# Shaping a nanobody against the ribonuclease VapC

A lone tyrosine is the only aromatic residue in a largely helical patch on the bacterial ribonuclease VapC, where it sits among aliphatic, polar and charged neighbours. This patch is the target of a designed nanobody.

Target sequence: MRAVLDVNVLVSALLSRGGTPAQIVSSWLTGEFELVVSEALIAELERALEYPKVRTRIPAEDAAAYVELLREGAVAAADPPMPPRRSPDPGDDYLLALAEAQKAVLVTGDQHLLELVARFPIRTPRAFLEGLQGPSAE

Starting nanobody: EVQLVESGGGLVQTGDSLRLSCAASGSTFQIIINAWFRQAPGKQRELVARVITKRKTFYADFAKVRFTISRDTAKQTVYLQMSSLRPEDTAVYYCAVIEPLKFYWGQGTQVTVSS

A model of the two together, with the target as the first chain:
């Protein structure tokens, strides 16, 4: 199974240990699914990790190591050129294009993207994590 | 809380081998992911290798041929065997535990490779 995680999911994973985003990224680190990244996604993540609100909560060495784990361990894919306009937020069109090109599920909590679920394989973080873990007592 | 202590660093010559060790203690959880990172002056901390329990070991491109990560679970110790060392391998080497997406770092051990 392939997935693209939106940048807010990736940032939230570092901000809230034990939350659903953190469990998704931990599942990737243990090999439970293929995570797809691109240069545009990594660049947006790097910018988001520099926001003052994030910088005060995440040590610089942790942020750098996280980006390095993604660069080295995820599937690096090319960003499709000139992504079609599909989202009310044009900054999100590249994520839809990337996920479509890689036949990946797009994982997001963004309501603008979730409104497109009839047309694209989009999951909330909770729905995606539940699909990976199955019914586990632990 | 997990505490990590690196050892085995030092000054060596080009072509030498060196074995780094990382002893873990104080863990209240099963350690699944161990990694080695390195950081040279003026550079970002970069992944060298990671091992995941019962999963494939990952190596950065510069490490694939010359470095080996291994674990001794009985001693809660992770090793980095480095061979054919080069001056560009000069860095502080950090071991890490990642669980769950919390980074636990050792203090680092300096490796200096002279020409």
């Amino acid at each position: 199974m392939r997935a693209v995680l939106d940048v807010n999911v990736l940032v939230s994973a570092l901000l809230s240990r034990g939350g659903t985003p953190a469990q998704i990224v931990s599942s990737w680190l243990t090999g439970e699914f293929e995570l797809v990244v691109s240069e545009a996604l990594i660049a947006e993540l790097e910018r988001a990790l520099e926001y003052p609100k994030v910088r005060t909560r995440i040590p610089a060495e942790d942020a750098a190591a996280y980006v390095e784990l993604l660069r080295e361990g995820a599937v690096a894919a090319a960003d499709p050129p000139m992504p079609p306009r599909r989202s009310p937020d044009p900054g999100d069109d590249y994520l839809l294009a990337l996920a479509e090109a890689q036949k990946a599920v797009l994982v997001t909590g963004d309501q603008h993207l979730l409104e497109l679920v009839a047309r694209f394989p989009i999951r909330t973080p909770r729905a995606f994590l539940e699909g990976l873990q199955g019914p586990s007592a632990e | 809380e997990v505490q990590l202590v690196e050892s085995g660093g030092g000054l060596v010559q080009t072509g030498d081998s060196l074995r780094l060790s990382c002893a873990a203690s104080g863990s209240t959880f099963q350690i699944i992911i161990n990694a080695w990172f390195r950081q040279a002056p003026g550079k970002q901390r970069e992944l060298v290798a990671r091992v995941i329990t019962k999963r494939k070991t990952f190596y950065a491109d510069f490490a694939k041929v010359r470095f080996t990560i291994s674990r001794d679970t009985a001693k809660q110790t992770v090793y980095l065997q480095m061979s054919s060392l080069r001056p560009e391998d000069t860095a502080v080497y950090y071991c890490a535990v990642i669980e769950p997406l919390k980074f636990y770092w050792g203090q680092g051990t300096q490796v200096t490779v002279s020409s």

All structures and binding effects here are computed, and only experiments could confirm them. Each round mutates the best design so far, called the reference, and is compared with it. Residues are numbered sequentially along each chain, not by an antibody scheme.

In the starting model, the binder's CDR3 loop sets Leu101 and Phe103 against target Tyr66 and its surroundings. The CDR1 and CDR2 loops and the framework add further contacts.

## Round 1: L101F

Problem: What happens when L101F puts an aromatic ring in the binder's CDR3?

Solution: The variant ranks about level, and the reference stays. Leu101 packs against target Ala13, Leu14, Val25 and Tyr66, and phenylalanine trades Ala13 for Leu29. Binder Pro100 gains target Ser26 while binder Ile98 loses target Leu69, so gains and losses may cancel.

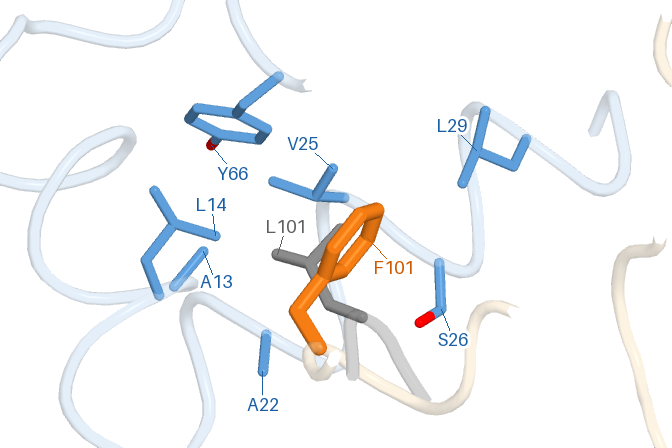
L101F, with the old side chain gray, the new one orange and target residues, including Leu14, Val25 and Tyr66, blue. Each close-up shows one of several predicted models, with close polar atoms joined by dashes; the text counts only contacts that most of the models share.

## Round 2: F58N

Problem: How does F58N, a smaller polar residue in CDR2, fare?

Solution: It ranks far lower. Binder Phe58 rests against target Glu72, whereas the asparagine variant cannot be placed reliably on the target. The ring probably covers the glutamate's carbon stem in a way a short amide cannot.

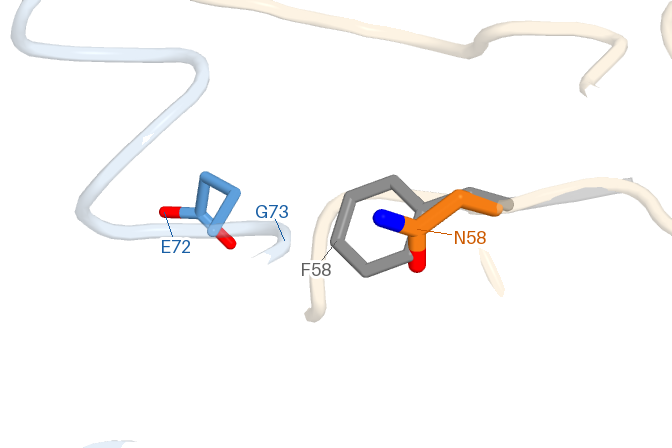
F58N laid onto the earlier design's pose, beside target Glu72 and Gly73.

## Round 3: R50N and L101Y

Problem: What comes of pairing R50N in CDR2 with L101Y in CDR3?

Solution: The pair is expected to hurt. Binder Arg50 only grazes target Leu29, Leu69 and Gly73, and Leu101 lies in a mostly nonpolar patch. The variant has no dependable binding geometry. Burying a tyrosine hydroxyl could be costly, but either mutation may be responsible.

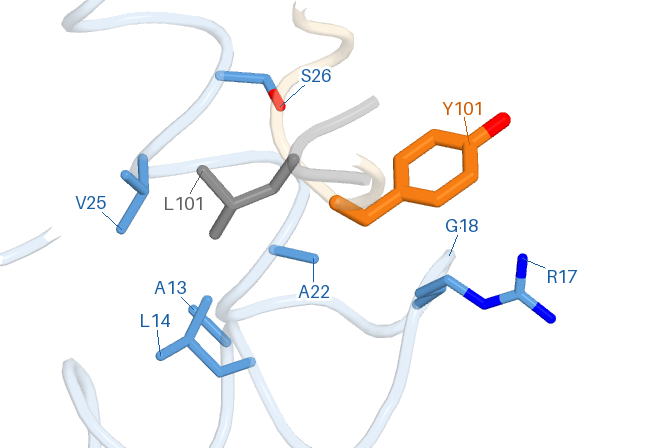
L101Y laid onto the earlier design's pose, near target Ala13, Leu14, Ala22 and Val25.

## Round 4: L101M

Problem: How does the unbranched side chain of L101M compare with leucine?

Solution: It is predicted to boost binding and enters the reference. Met101 keeps leucine's partners and also reaches target Ala22, while binder Trp105 picks up target Glu61. A longer, flexible, nonpolar chain plausibly follows this surface more closely.

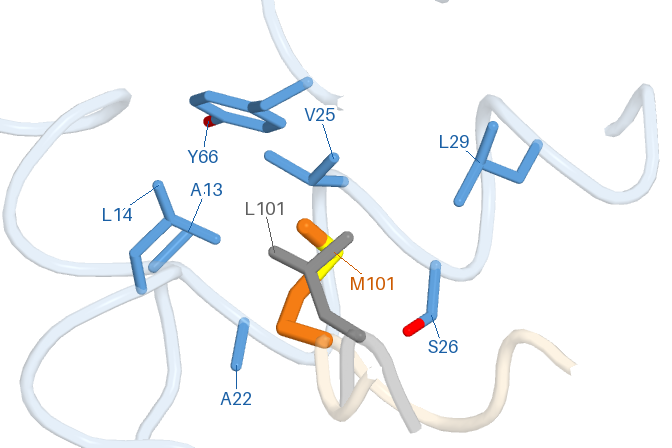
L101M among target Ala13, Leu14, Ala22, Val25 and Tyr66.

## Round 5: F103R

Problem: F103R brings a positive charge into CDR3. What is the effect?

Solution: The variant is far inferior by the score. Binder Phe103 lies against target Asp62, Ala65, Tyr66 and Leu69, along one helix face. With arginine, the model finds no convincing placement. Despite the nearby aspartate, this largely nonpolar surface seems to suit a phenyl ring better.

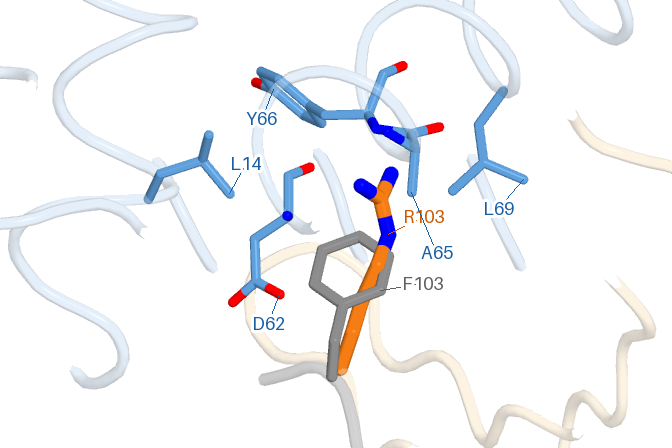
F103R laid onto the earlier design's pose, with target Asp62, Ala65, Tyr66 and Leu69.

## Round 6: F103W

Problem: What does a larger aromatic, F103W, do at the same position?

Solution: It is predicted to diminish binding sharply. Phenylalanine's packing around target Tyr66 gives way to an uncertain arrangement. The double ring may be too bulky for the space.

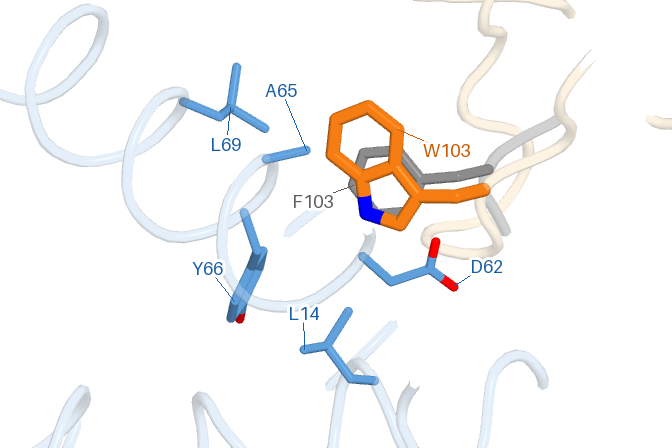
F103W with target Leu14, Asp62, Ala65, Tyr66 and Leu69.

## Round 7: F103I

Problem: Where does F103I, nonpolar and more compact, rank?

Solution: It ranks far lower, again without a trustworthy model of the complex. Branched isoleucine presumably cannot reproduce the flat ring's fit against the target helix, which suggests that hydrophobicity alone is insufficient.

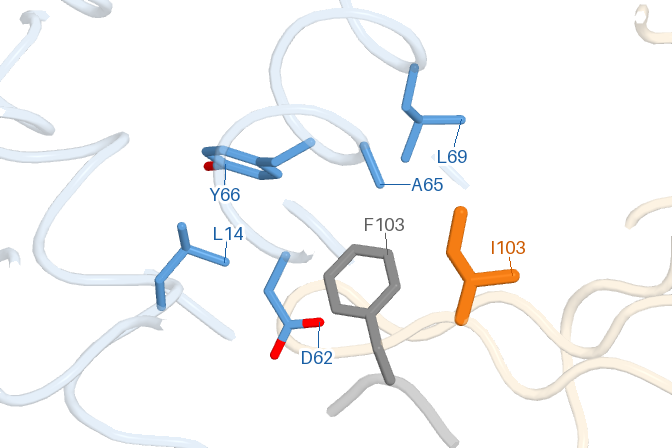
F103I beside target Asp62, Ala65, Tyr66 and Leu69.

## Round 8: Y59D

Problem: What follows when Y59D replaces a CDR2 ring with an acid?

Solution: The ranking hardly moves, and the reference keeps Tyr59. That tyrosine merely brushes target Glu72, and aspartate makes no lasting contact. Binder Pro100 and Met101 gain target Ser26 and Leu29 respectively, while binder Ile98 loses target Leu69. Unlike its neighbour Phe58, this position appears peripheral.

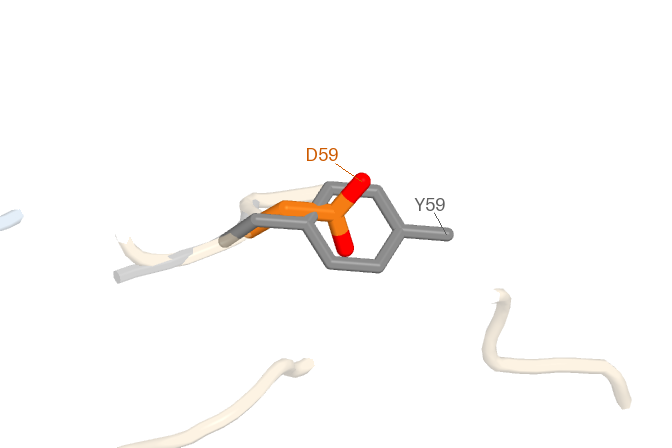
Y59D, with no target residue close enough to be drawn.

## Round 9: R50E

Problem: How does reversing a CDR2 charge with R50E play out?

Solution: It is inferior by the score. Binder Arg50 leans on target Leu69 in the current reference, but glutamate scarcely reaches it, and binder Ile98 loses that leucine too. Reduced packing may explain this, perhaps along with repulsion from target Glu72.

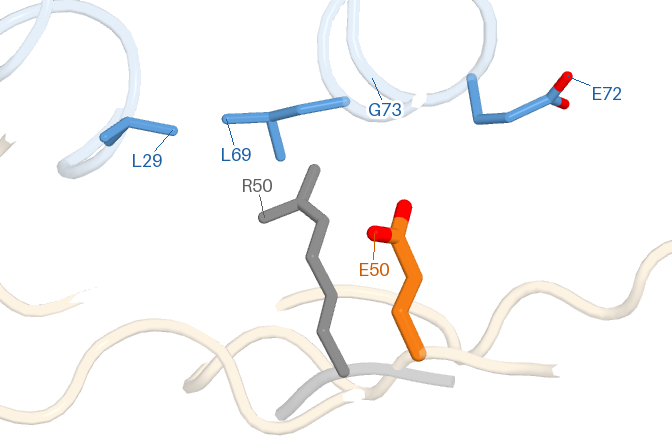
R50E near target Leu29, Leu69, Glu72 and Gly73.

## Round 10: I52T

Problem: I52T makes a CDR2 side chain smaller and more polar. What results?

Solution: The mutation is expected to help and is carried forward. Binder Ile52 only skims target Leu29, whereas Thr52 settles against target Thr30. Binder Ile32 gains target Ser26, and framework residues Phe37 and Leu47 gain target Leu69, although binder Arg45 and Ile98 lose target Glu61 and Leu69 respectively. The smaller residue may let the nanobody seat itself differently.

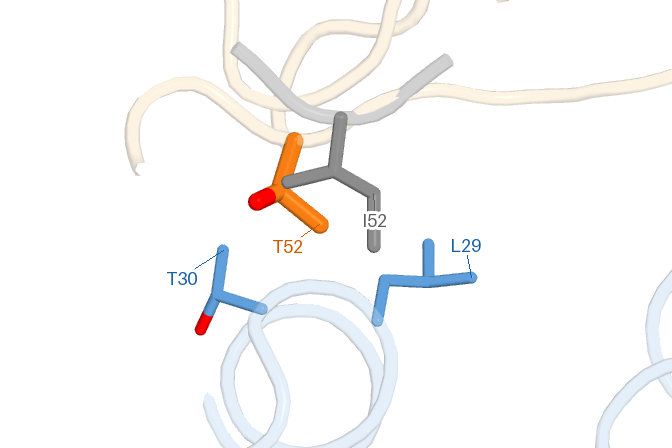
I52T beside target Leu29 and Thr30.

## Round 11: I32V and I33F

Problem: What if I32V shrinks one CDR1 residue while I33F enlarges the next?

Solution: Together they rank lower. Binder position 32 shifts from target Ser26 to Thr30, and position 33 keeps target Leu29 while adding Leu69. However, binder Arg50 loses a hydrogen bond to the backbone of target Leu29, and binder Met101 loses target Leu14 and Leu29. Those losses may outweigh the new packing, though neither mutation is tested alone.

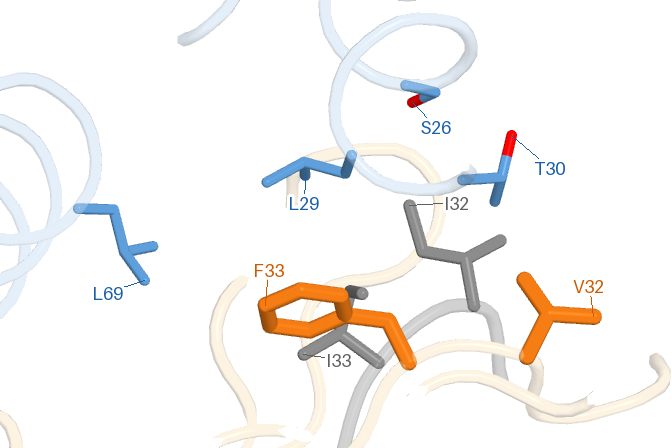
I32V and I33F with target Ser26, Leu29, Thr30 and Leu69.

## Round 12: M101H

Problem: How does a polar ring perform in CDR3 with M101H?

Solution: It is expected to hurt greatly. Binder Met101 spans target Ala13, Leu14, Ala22, Val25, Leu29 and Tyr66. Histidine retains only Leu14, and touches and hydrogen-bonds to target Arg17. Binder Ile32 and Lys102 also lose packing, though Ile98 regains some. The hydrogen bond seems poor compensation for so much nonpolar contact.

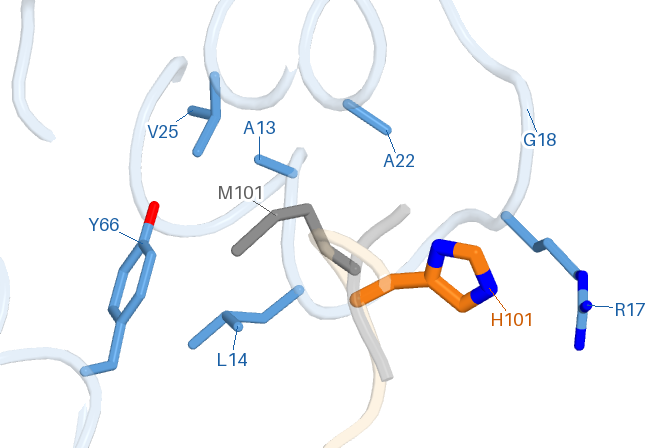
M101H among target Leu14, Arg17, Ala22, Val25 and Tyr66.

## Round 13: K54Y and F103L

Problem: What do K54Y in CDR2 and F103L in CDR3 do together?

Solution: The pair is far inferior by the score. Binder Lys54 has no stable target partner, while Phe103 covers the helix around target Tyr66. The variant's position on the target is unresolved. Losing the phenyl ring is the likelier cause, given earlier rounds, but K54Y may contribute.

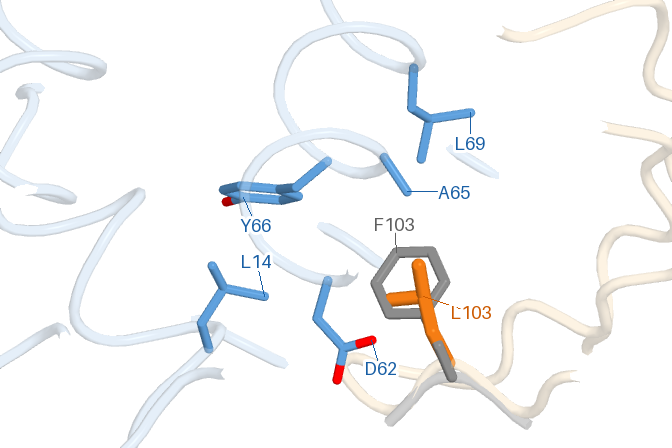
F103L beside target Asp62, Ala65, Tyr66 and Leu69.

## Round 14: I33S and F103Y

Problem: I33S and F103Y each introduce a hydroxyl. How does the combination rank?

Solution: It ranks far lower. In the reference, binder Ile33 meets target Leu29 and binder Phe103 meets the helix, but the variant yields no reliable complex. Either the shortened CDR1 side chain or the altered ring could be to blame.

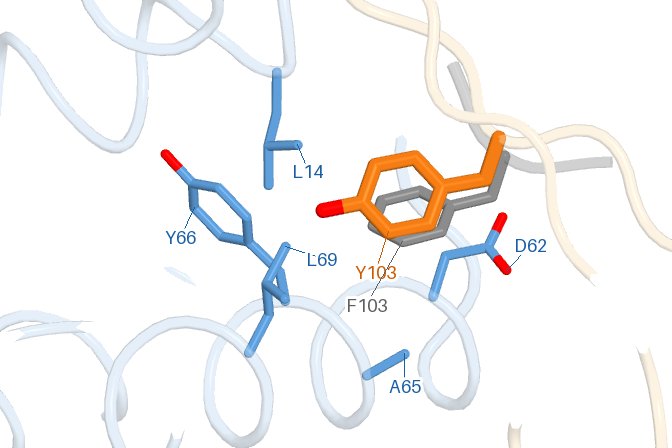
F103Y with target Leu14, Asp62, Ala65, Tyr66 and Leu69.

## Round 15: F103Y

Problem: What does F103Y do by itself?

Solution: It is predicted to diminish binding severely, and the contacts around target Tyr66 again become uncertain. The added hydroxyl is thus enough for a large drop, perhaps through crowding or burial of a polar group. The separate effect of I33S remains unknown.

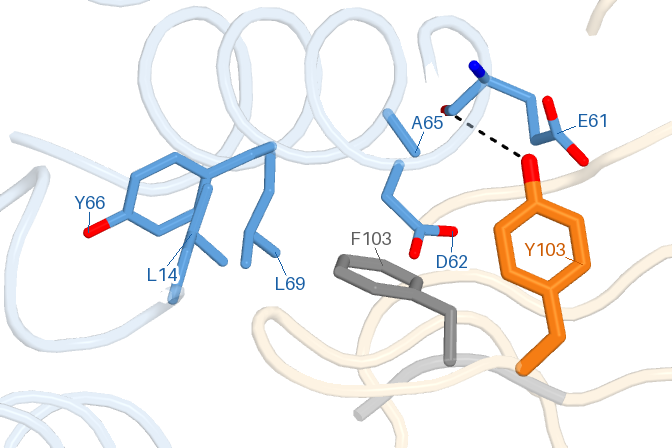
F103Y near target Glu61, Asp62, Ala65, Tyr66 and Leu69.

## Round 16: F29D and K54V

Problem: What happens with F29D in the binder's CDR1 and K54V in its CDR2?

Solution: The variant is superior by the score, and both mutations join the reference. Neither position holds a persistent target contact before or after, so contacts do not explain the gain, and neither mutation can be credited alone.

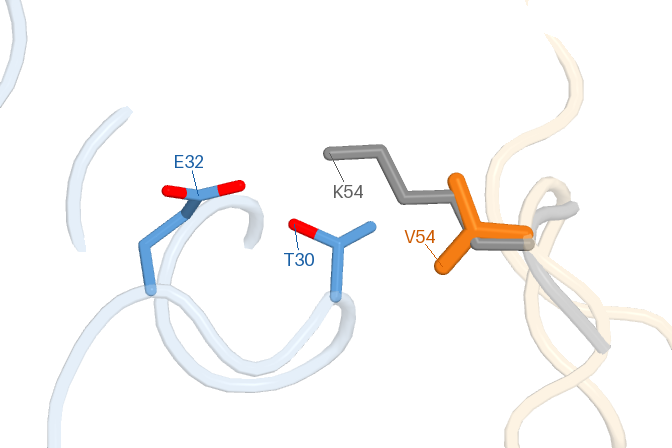
K54V with target Thr30 and Glu32.

## Round 17: I98F

Problem: How does adding bulk to CDR3 with I98F turn out?

Solution: It is expected to hurt substantially. Binder Ile98 lightly touches target Leu29 and Leu69. Phenylalanine packs against that Leu29, but binder Met101 loses it. The ring may compete with a better-placed residue, although this small contact change hardly accounts for so large a drop.

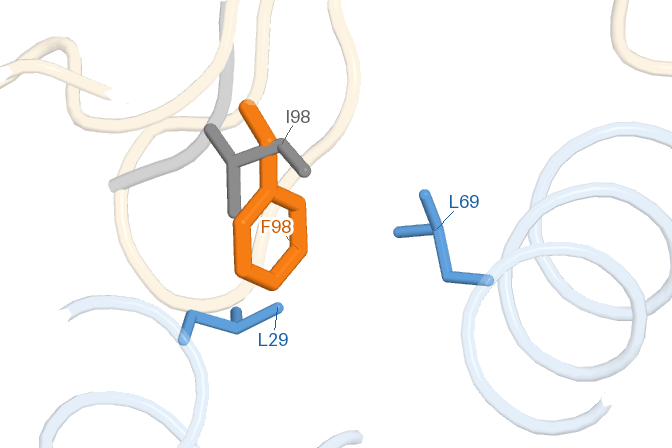
I98F beside target Leu29 and Leu69.

## Round 18: I31F and K102R

Problem: What is the effect of I31F in CDR1 combined with K102R in CDR3?

Solution: The design ranks far lower. Binder position 31 makes no consistent target contact with either side chain. Like Lys102, binder Arg102 lies against target Arg17, here with the positive charges close together. Binder Pro100 loses target Ser26, and binder Met101 loses target Leu29. Repulsion may disturb the loop, but I31F cannot be excluded.

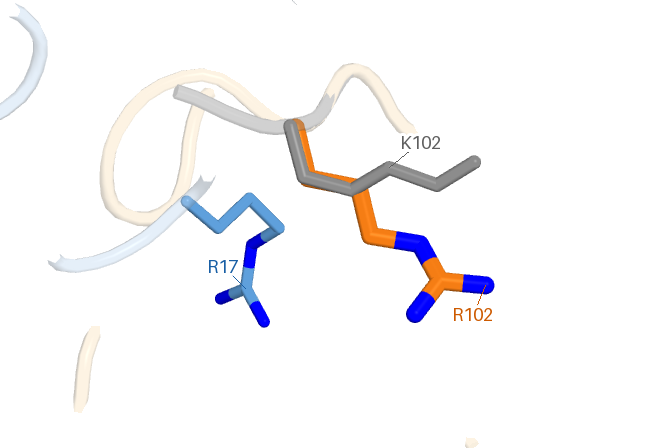
K102R beside target Arg17.

## The resulting design

The best design is the reference from round 16. It carries F29D, I52T, K54V and L101M, ranks far higher than the start, and has a confidently predicted interface.

Final nanobody: EVQLVESGGGLVQTGDSLRLSCAASGSTDQIIINAWFRQAPGKQRELVARVTTVRKTFYADFAKVRFTISRDTAKQTVYLQMSSLRPEDTAVYYCAVIEPMKFYWGQGTQVTVSS

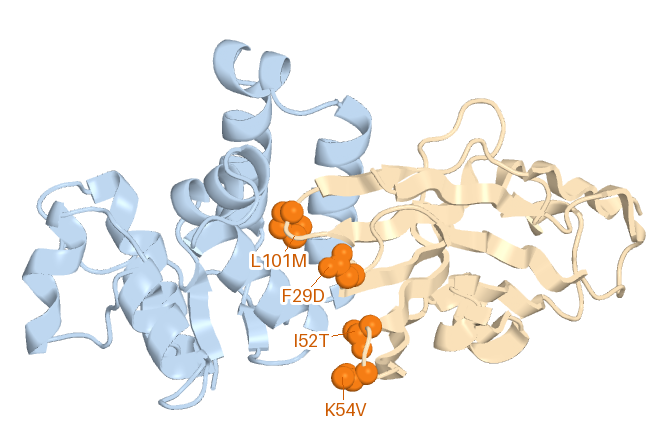
The whole final complex, with the target pale blue, the binder pale orange and side chains that differ from the start as orange spheres.

## What this target wants from a binder

The predictions favor a nonpolar core supplied by CDR3. Binder position 103 prefers phenylalanine, over every replacement tried, against target Asp62, Ala65, Tyr66 and Leu69. Position 101 does best with flexible methionine in the patch around target Leu14, Ala22 and Val25, with leucine and phenylalanine behind it.

Around this core, the models favor binder Phe58 against target Glu72, small Thr52, and arginine over glutamate at position 50. Binder Ile32 and Ile33 cover target Leu29, while framework residues Phe37, Leu47 and Trp105 line the target helix, with Trp105 hydrogen-bonded to target Asp62. In the final model, target Arg17 forms a salt bridge with binder Glu99 and a hydrogen bond with binder Tyr104, though neither is tested by mutation. Binder Asp29 and Val54 are favored as a pair, for unclear reasons.

The predictions argue against replacing binder Phe103, putting histidine at 101, trading the ring at 58 for asparagine, or enlarging 98 to phenylalanine. More tentatively, because each comes with a second mutation, they disfavor phenylalanine at 33 and arginine at 102.